The surface that the binder covered on its target, a bacteriocin immunity protein from Streptococcus, was almost entirely helical, with a small contribution from a loop. It offered a mixture of aromatic, aliphatic, polar and charged side chains.

Target sequence: MRKAKEKELLHLLQEVYHLDTTKKDEKFSQLILSTVYKIENGKNASIECVRLIPFLNQYLLSAPSKELVDLQTFLQRESNFYRGWISFFSWF

The binder was a nanobody of 121 residues, with three variable loops, CDR1 to CDR3.

Starting sequence: QVQLQESGGGLVQAGGSLRLSCAASRSLSSSLGMNWYRQPPGMQRELVATIEILGKLDYADSVKGRFTISRDRARNTVYLQMNSLKPEDTGVYYCNALVQDLDSDRQYDYWGQGTQVTVSS

In silico complex, binder last:
Amino acid sequence: MRKAKEKELLHLLQEVYHLDTTKKDEKFSQLILSTVYKIENGKNASIECVRLIPFLNQYLLSAPSKELVDLQTFLQRESNFYRGWISFFSWF
Amino acid sequence: QVQLQESGGGLVQAGGSLRLSCAASRSLSSSLGMNWYRQPPGMQRELVATIEILGKLDYADSVKGRFTISRDRARNTVYLQMNSLKPEDTGVYYCNALVQDLDSDRQYDYWGQGTQVTVSS
């Protein structure tokens, strides 16, 4: 992921982190912090965000927000790794 | 690995101010959060202030409105501005950094050696 896109991703993660629904979910809050921390320390952003997908899917159904939609849209648009992940799991 | 060094402690009259500094040997973005703790005489260490990697601030109730945590990422330094000091603020103040192992998600702390703050009546 290019540096400019990484900055956009970190901003989107910060916006989701500060949602009231996220603050009430300790597991999701901690996962976002860990994801940001790992990305800032050089880990692959596409790989690290995979763990967020179940939470995004859950909250987009139960408590949708612009911040959640924007983050999901970004991940879908920028994520060739979703195709790799889907192919890998489909093989199993 | 993070090395932390506190400075700025000393003796001050009640109602006075001090600014503590905590210099980190690595970028502050390499930690999940930076914290100030204090240990009053004869008591256990207690959390005073927190600044998280995403900018969330938190304070102990006893210092809200009087203390301000801040950071300068370019200088790898965290500050604690302490205003309207009271004798009960006396103690050793410690800087703390929470980090995470990049492969296992295990969290662990780095601590400074502490700086003495003494507030006289």
């Amino acid at each position: 992921m290019r540096k400019a896109k990484e900055k956009e991703l970190l901003h989107l993660l910060q916006e989701v982190y500060h949602l009231d629904t996220t603050k009430k979910d300790e597991k999701f809050s901690q996962l976002i912090l860990s994801t940001v921390y790992k990305i800032e320390n050089g880990k692959n952003a596409s790989i690290e965000c995979v763990r967020l997908i179940p939470f995004l899917n859950q909250y987009l159904l139960s408590a949708p927000s612009k911040e959640l939609v924007d983050l999901q849209t970004f991940l879908q648009r920028e994520s060739n790794f979703y195709r790799g992940w889907i192919s890998f799991f489909s093989w199993f | 690995q993070v090395q932390l060094q506190e400075s700025g402690g000393g003796l001050v009259q009640a109602g006075g101010s001090l600014r503590l500094s905590c210099a980190a040997s690595r970028s502050l973005s390499s930690s999940l959060g930076m914290n100030w703790y204090r240990q009053p005489p004869g008591m256990q260490r207690e959390l005073v202030a927190t600044i998280e990697i995403l900018g969330k601030l938190d304070y102990a109730d006893s210092v809200k409105g009087r203390f301000t945590i801040s950071r300068d990422r370019a200088r790898n330094t965290v500050y604690l501005q302490m205003n309207s000091l009271k004798p009960e603020d006396t103690g050793v103040y410690y800087c703390n950094a929470l980090v995470q192992d990049l492969d296992s998600d295990r969290q662990y702390d780095y601590w400074g050696q502490g700086t003495q703050v003494t507030v006289s009546s």

Residues are numbered sequentially along each chain, not by an antibody scheme. All structures and effects on binding described here were computed, and none was measured. A script chose each swap and applied it to the best design so far, against which the variant was judged. The starting design could not be placed on the target with confidence.

## Leucine at position 100

The first variant had leucine in place of Gln100 in the binder's CDR3, a residue with no reliable contacts as yet. The swap was predicted to be harmful. The complex remained uncertain, so the cost of trading an amide for a hydrocarbon could not be traced to any interaction.

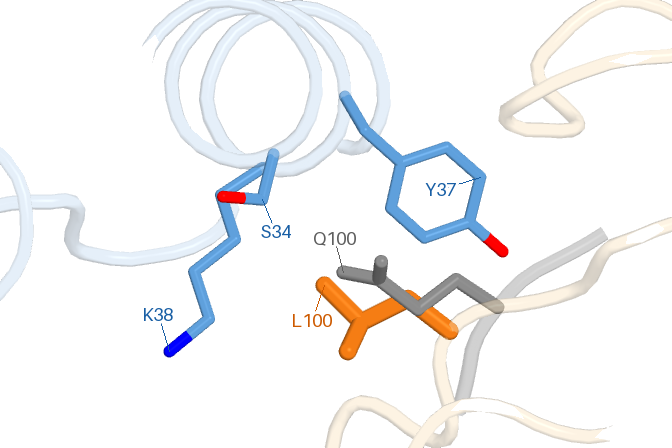
Leucine in place of Gln100 near the target's Ser34, Tyr37 and Lys38, with the old side chain gray, the new one orange and target residues blue. Here and below, any dashes link polar atoms that lie close in one sampled model; the description keeps to bonds found in a majority of the models.

## Phenylalanine at position 102

Also in CDR3, phenylalanine was tried in place of Leu102, whose partners were likewise unknown. This variant was inferior by the score. The larger, aromatic side chain brought no dependable pose from which to read a reason.

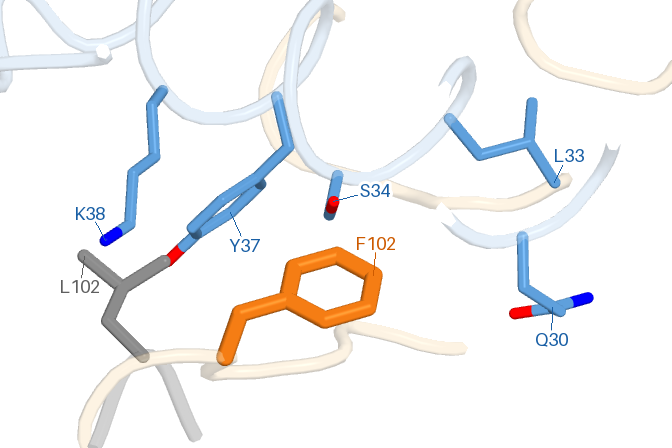
Phenylalanine in place of Leu102, the old binder laid onto the new pose, with the target's Leu33, Ser34, Tyr37 and Lys38.

## Asparagine at position 105

Asparagine in place of Asp105 removed a negative charge from CDR3, at a position with no established contacts. The change was expected to reduce affinity. The binder's placement stayed unresolved, leaving the role of the charge open.

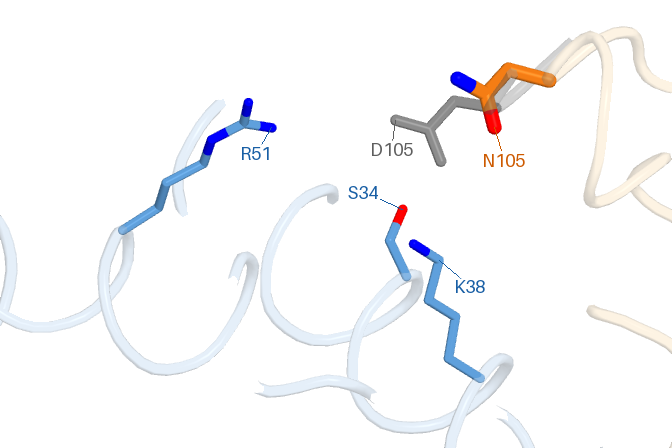
Asparagine in place of Asp105, with the target's Ser34, Lys38 and Arg51.

## Asparagine at position 31

In CDR1, asparagine was put in place of Ser31, which had no assignable partner. The prediction was that this larger polar residue would be deleterious. No trustworthy complex emerged to explain why.

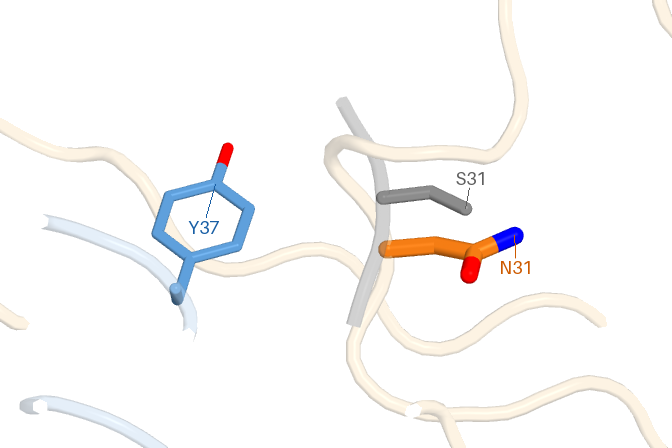
Asparagine in place of Ser31, with the target's Tyr37.

## Serine at position 105

Serine in place of Asp105 made this CDR3 residue, still without known contacts, smaller and uncharged. By the score, the variant was inferior to the starting design, and its position on the target was again uncertain.

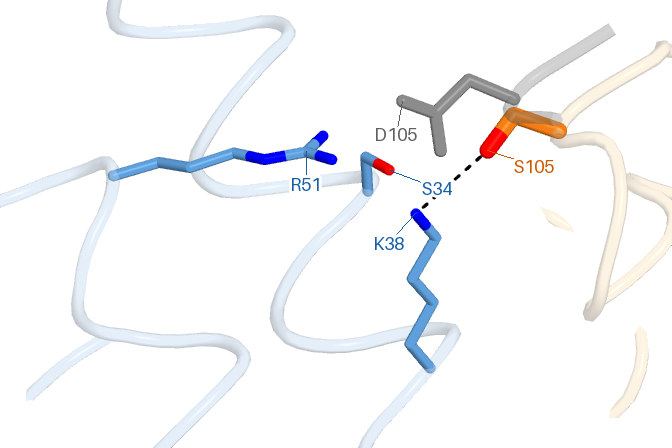
Serine in place of Asp105, with the target's Ser34, Lys38 and Arg51.

## Tyrosine at position 105

Tyrosine in place of Asp105 put a bulky ring at the same unplaced position. It was predicted to be harmful, and the pose stayed in doubt. Three uncharged replacements of different sizes had now fared worse, suggesting that the negative charge mattered.

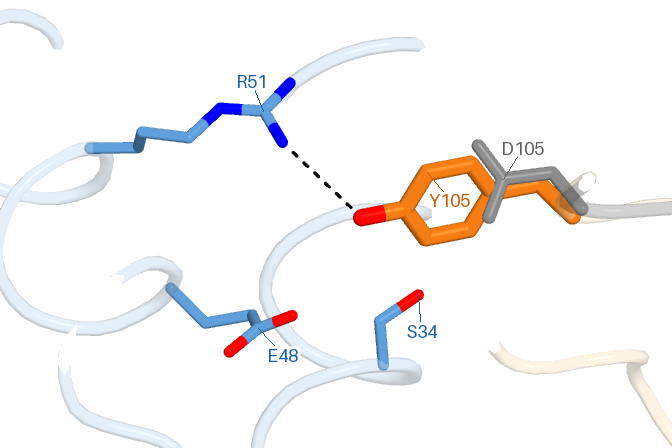
Tyrosine in place of Asp105, the old binder laid onto the new pose, with the target's Ser34, Glu48 and Arg51.

## Arginine at position 56

In CDR2, arginine in place of Lys56 kept the positive charge of a residue whose contacts were undetermined. The swap was expected to enhance affinity, and it was carried forward. The binder now had a confident pose, in which Arg56 lay against the target's Tyr17 and Lys23 and formed hydrogen bonds to the target's Ser29 and Tyr17 backbone. Arginine's flat guanidinium group can donate hydrogen bonds in several directions, which probably helped anchor the loop.

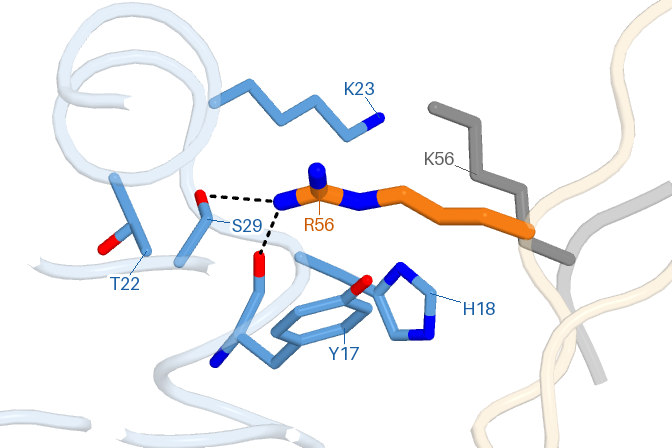
Arginine in place of Lys56, with the target's Tyr17, Lys23 and Ser29.

## Aspartate at position 102

Aspartate was next tried in place of Leu102, which now rested against the target's Tyr37, Lys38, Asn41 and Lys43. It was predicted to be strongly deleterious, and the pose became unreliable. Although two lysines were close, the site seemed to need nonpolar packing against the tyrosine ring and the lysines' hydrocarbon stems more than an opposite charge.

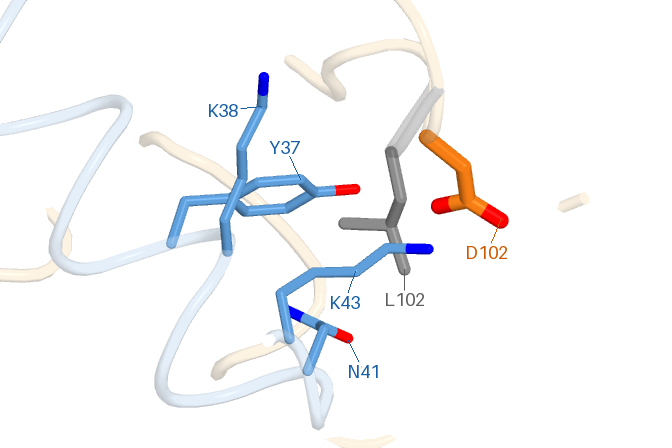
Aspartate in place of Leu102, with the target's Tyr37, Lys38, Asn41 and Lys43.

## Glutamine at position 54

This variant carried glutamine in place of Leu54, a CDR2 residue that sat among the target's Gln14, Tyr17, Leu33 and Val36 while its backbone hydrogen-bonded to His18. The variant was far inferior by the score and could no longer be placed confidently. A polar amide was probably ill suited to these largely nonpolar surroundings.

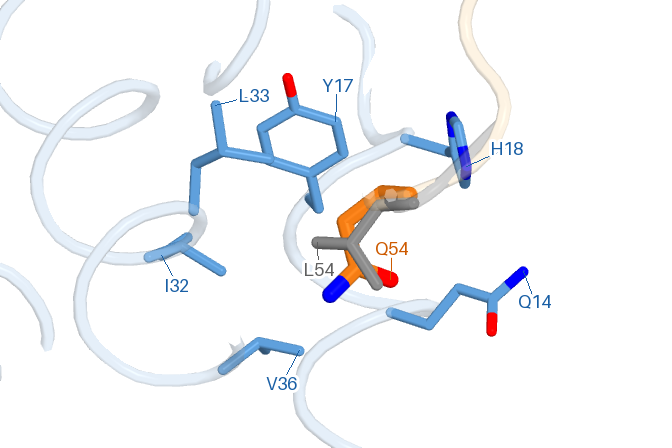
Glutamine in place of Leu54, laid onto the earlier pose, with the target's Gln14, Tyr17, Leu33 and Val36.

## Aspartate at position 52

Aspartate in place of Glu52 shortened a CDR2 side chain that hydrogen-bonded to the target's Tyr17 and touched Leu33. The swap was predicted to be highly beneficial, and the variant became the best design so far. Asp52 kept both contacts and also packed against Tyr17. The shorter, less flexible acid may have held the same hydrogen bond in a snugger fit.

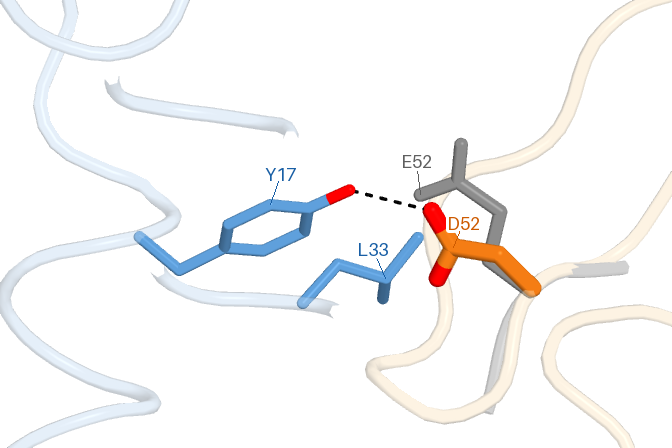
Aspartate in place of Glu52, with the target's Tyr17 and Leu33.

## Asparagine at position 100

Asparagine in place of Gln100 shortened an amide in CDR3. The glutamine hydrogen-bonded to the target's Ser34 and met Tyr37 through both packing and a backbone hydrogen bond. A large reduction in affinity was expected. Asn100 retained the Tyr37 contacts but lost the bond to Ser34, most likely because it could not reach.

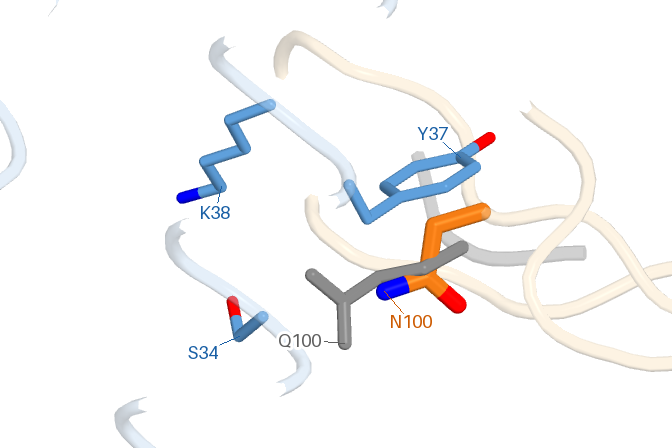
Asparagine in place of Gln100, with the target's Ser34, Tyr37 and Lys38.

## Phenylalanine at position 52

Phenylalanine was put in place of Asp52, which hydrogen-bonded to the target's Tyr17 and lay against both it and Leu33. The swap was predicted to be very harmful, and no reliable pose remained. The ring could not supply that hydrogen bond and was probably too large for the space.

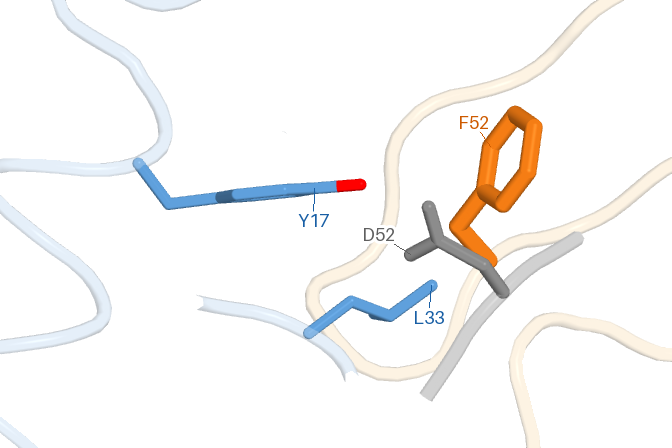
Phenylalanine in place of Asp52, laid onto the earlier pose, with the target's Tyr17 and Leu33.

## Glycine at position 29

Glycine in place of the binder's Ser29 removed a CDR1 side chain. The serine touched the target's Glu40, and its backbone hydrogen-bonded to Asn41. The swap was predicted to be neutral and was not retained. Gly29 only grazed Asn41, while the binder's Ser30 exchanged its backbone bond to the target's Tyr37 for a hydrogen bond to Glu40, which the binder's Ile53 now also touched. These gains and losses apparently balanced.

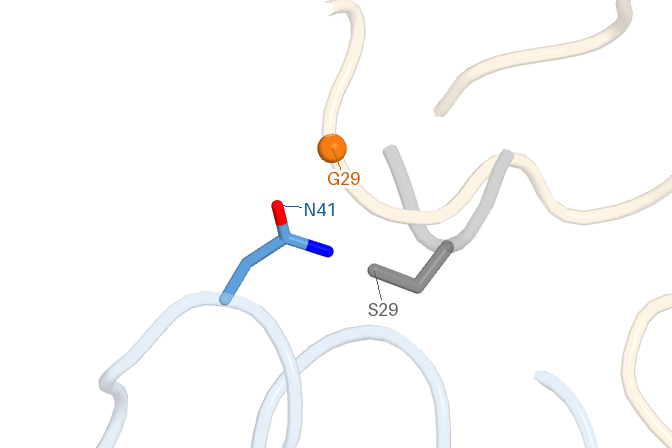
Glycine in place of the binder's Ser29, the old binder laid onto the new pose, with the target's Asn41.

## Serine at position 54

Serine in place of Leu54 put a small polar residue where leucine had contacted the target's Gln14, Tyr17, His18, Leu33 and Val36. Affinity was expected to fall sharply. Confidence in the pose was lost, plausibly because serine offered neither the bulk nor the nonpolar surface of leucine.

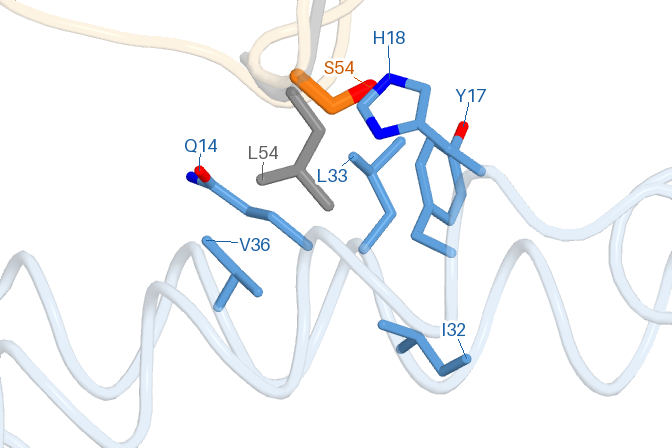
Serine in place of Leu54, with the target's Gln14, Tyr17, Leu33 and Val36.

## Alanine at position 54

Alanine in place of Leu54 left just a methyl group facing the same target residues. By the score this variant was far inferior, and its placement was uncertain. Since glutamine, serine and alanine had all done badly, the site appeared to require size and hydrophobicity together.

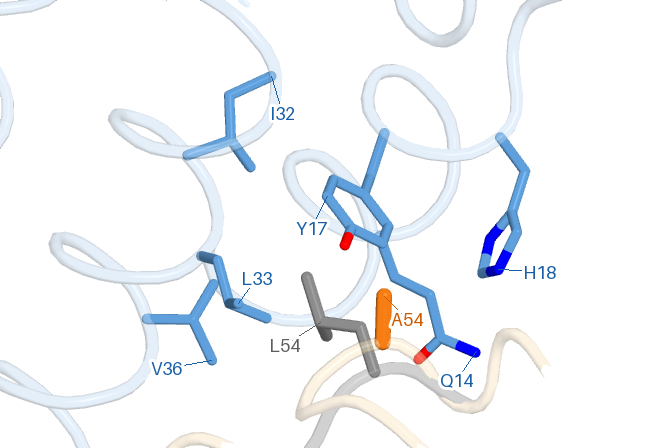
Alanine in place of Leu54, laid onto the earlier pose, with the target's Gln14, Tyr17, Leu33 and Val36.

## Asparagine at position 52

Asparagine in place of Asp52 kept the shape, but not the charge, of the residue lying against the target's Tyr17 and Leu33. It was predicted to be severely deleterious. The hydrogen bond to Tyr17 survived, but the packing was lost, as were the bonds from the binder's Ser29 backbone to the target's Asn41 and from Arg56 to the target's Ser29. Taken with glutamate and phenylalanine, this suggested that a short, charged side chain helped seat the surrounding loops.

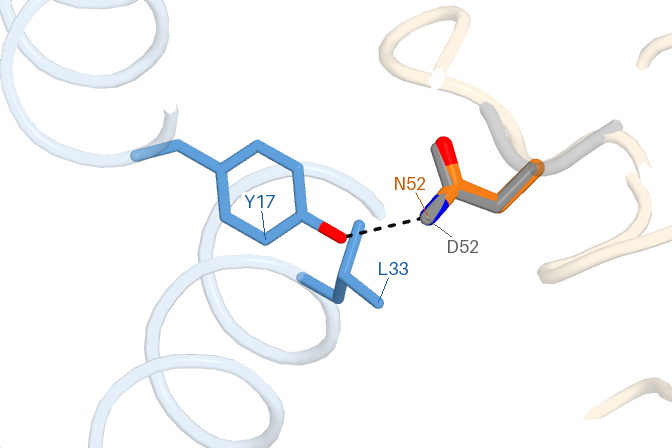
Asparagine in place of Asp52, with the target's Tyr17 and Leu33.

## Asparagine at position 53

Asparagine was tried in place of Ile53, a CDR2 residue in contact with the target's Leu33 and Tyr37. The variant was inferior by the score. Asn53 hydrogen-bonded to the target's Glu40 but gave up the nonpolar packing, and the binder's Ser29 lost its backbone bond to Asn41. The new polar contact apparently did not repay those losses.

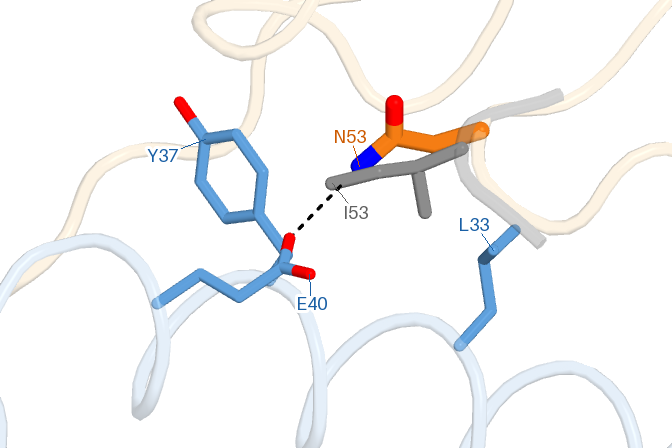
Asparagine in place of Ile53, with the target's Leu33, Tyr37 and Glu40.

## Leucine at position 53

Leucine in place of Ile53 moved the branch point of the side chain that touched the target's Leu33 and Tyr37. This swap was predicted to be helpful and was kept. Leu53 stayed against Tyr37 and met Val36 instead of Leu33. With size and hydrophobicity unchanged, the gain probably came from a better match in shape.

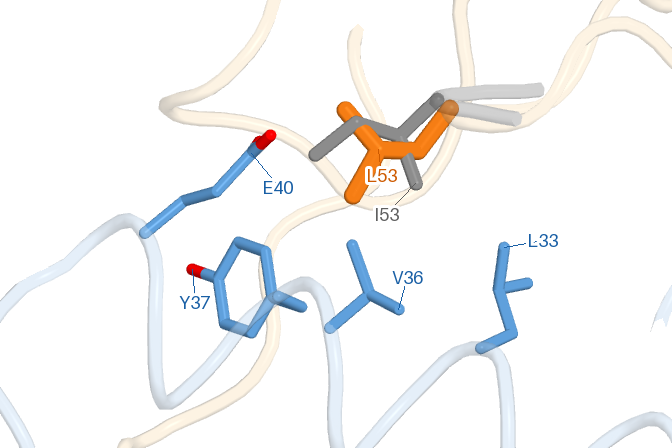
Leucine in place of Ile53, with the target's Leu33, Val36 and Tyr37.

## Leucine at position 56

Leucine was put in place of Arg56, which packed against the target's Tyr17 and Lys23 and hydrogen-bonded to the target's Ser29 and Tyr17 backbone. The swap was expected to reduce affinity. Leu56 preserved the packing but made neither hydrogen bond. Since lysine had also been inferior, arginine's advantage seemed to lie in its hydrogen bonding, beyond charge or packing alone.

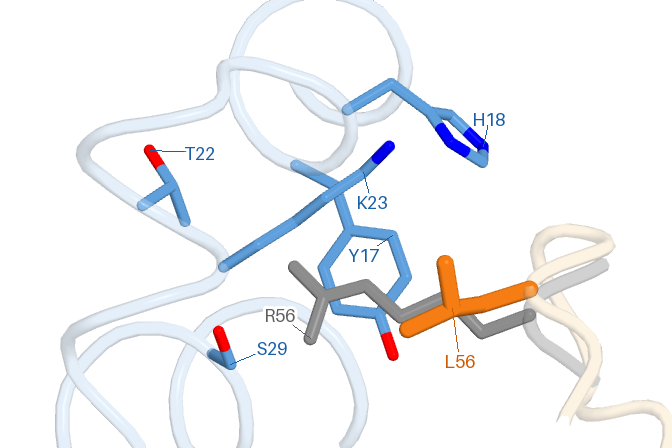
Leucine in place of Arg56, with the target's Tyr17, Lys23 and Ser29.

## The final design and the target's preferences

The best design overall carried three swaps, all in CDR2: arginine in place of Lys56, aspartate in place of Glu52 and leucine in place of Ile53. It was far superior to the start by the score, and its interface was predicted with confidence.

Final sequence: QVQLQESGGGLVQAGGSLRLSCAASRSLSSSLGMNWYRQPPGMQRELVATIDLLGRLDYADSVKGRFTISRDRARNTVYLQMNSLKPEDTGVYYCNALVQDLDSDRQYDYWGQGTQVTVSS

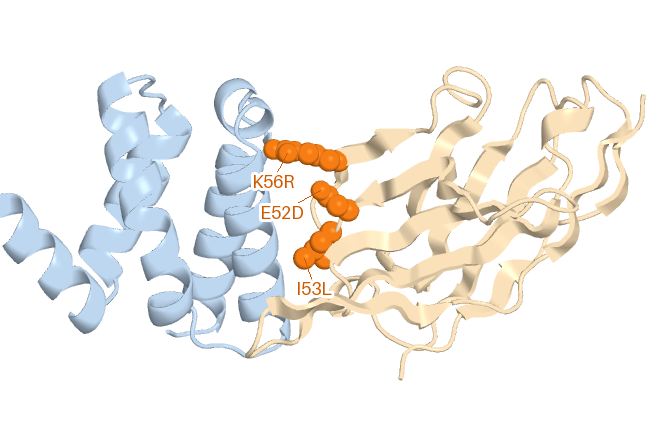
The final complex, with the target pale blue, the binder pale orange and the side chains that differ from the start as orange spheres.

The predictions favored a binder that covered the target's Tyr17, Leu33, Val36 and Tyr37 with aliphatic side chains and surrounded them with well-placed polar groups. In CDR2, this meant leucines at 53 and 54, a short acid at 52 to meet the target's Tyr17, and arginine at 56 to bridge that tyrosine's backbone and the target's Ser29. In CDR1, Leu32 added packing against the target's Leu33 and Tyr37, though it was never varied, while position 29 tolerated glycine.

In CDR3, the predictions favored glutamine at 100, long enough to reach the target's Ser34, and leucine at 102 against Tyr37. In the final model, the binder's Asp105 formed salt bridges with the target's Lys38 and Arg51, which may explain the earlier preference for an acid there, and the unvaried Asp103 paired with Lys43. The changes to avoid, according to the predictions, were polar residues at 53, 54 or 102, a small residue at 54, an aromatic ring at 52 or 102, a shorter or nonpolar side chain at 100, and the loss of the acid at 52 or 105 or of the arginine at 56.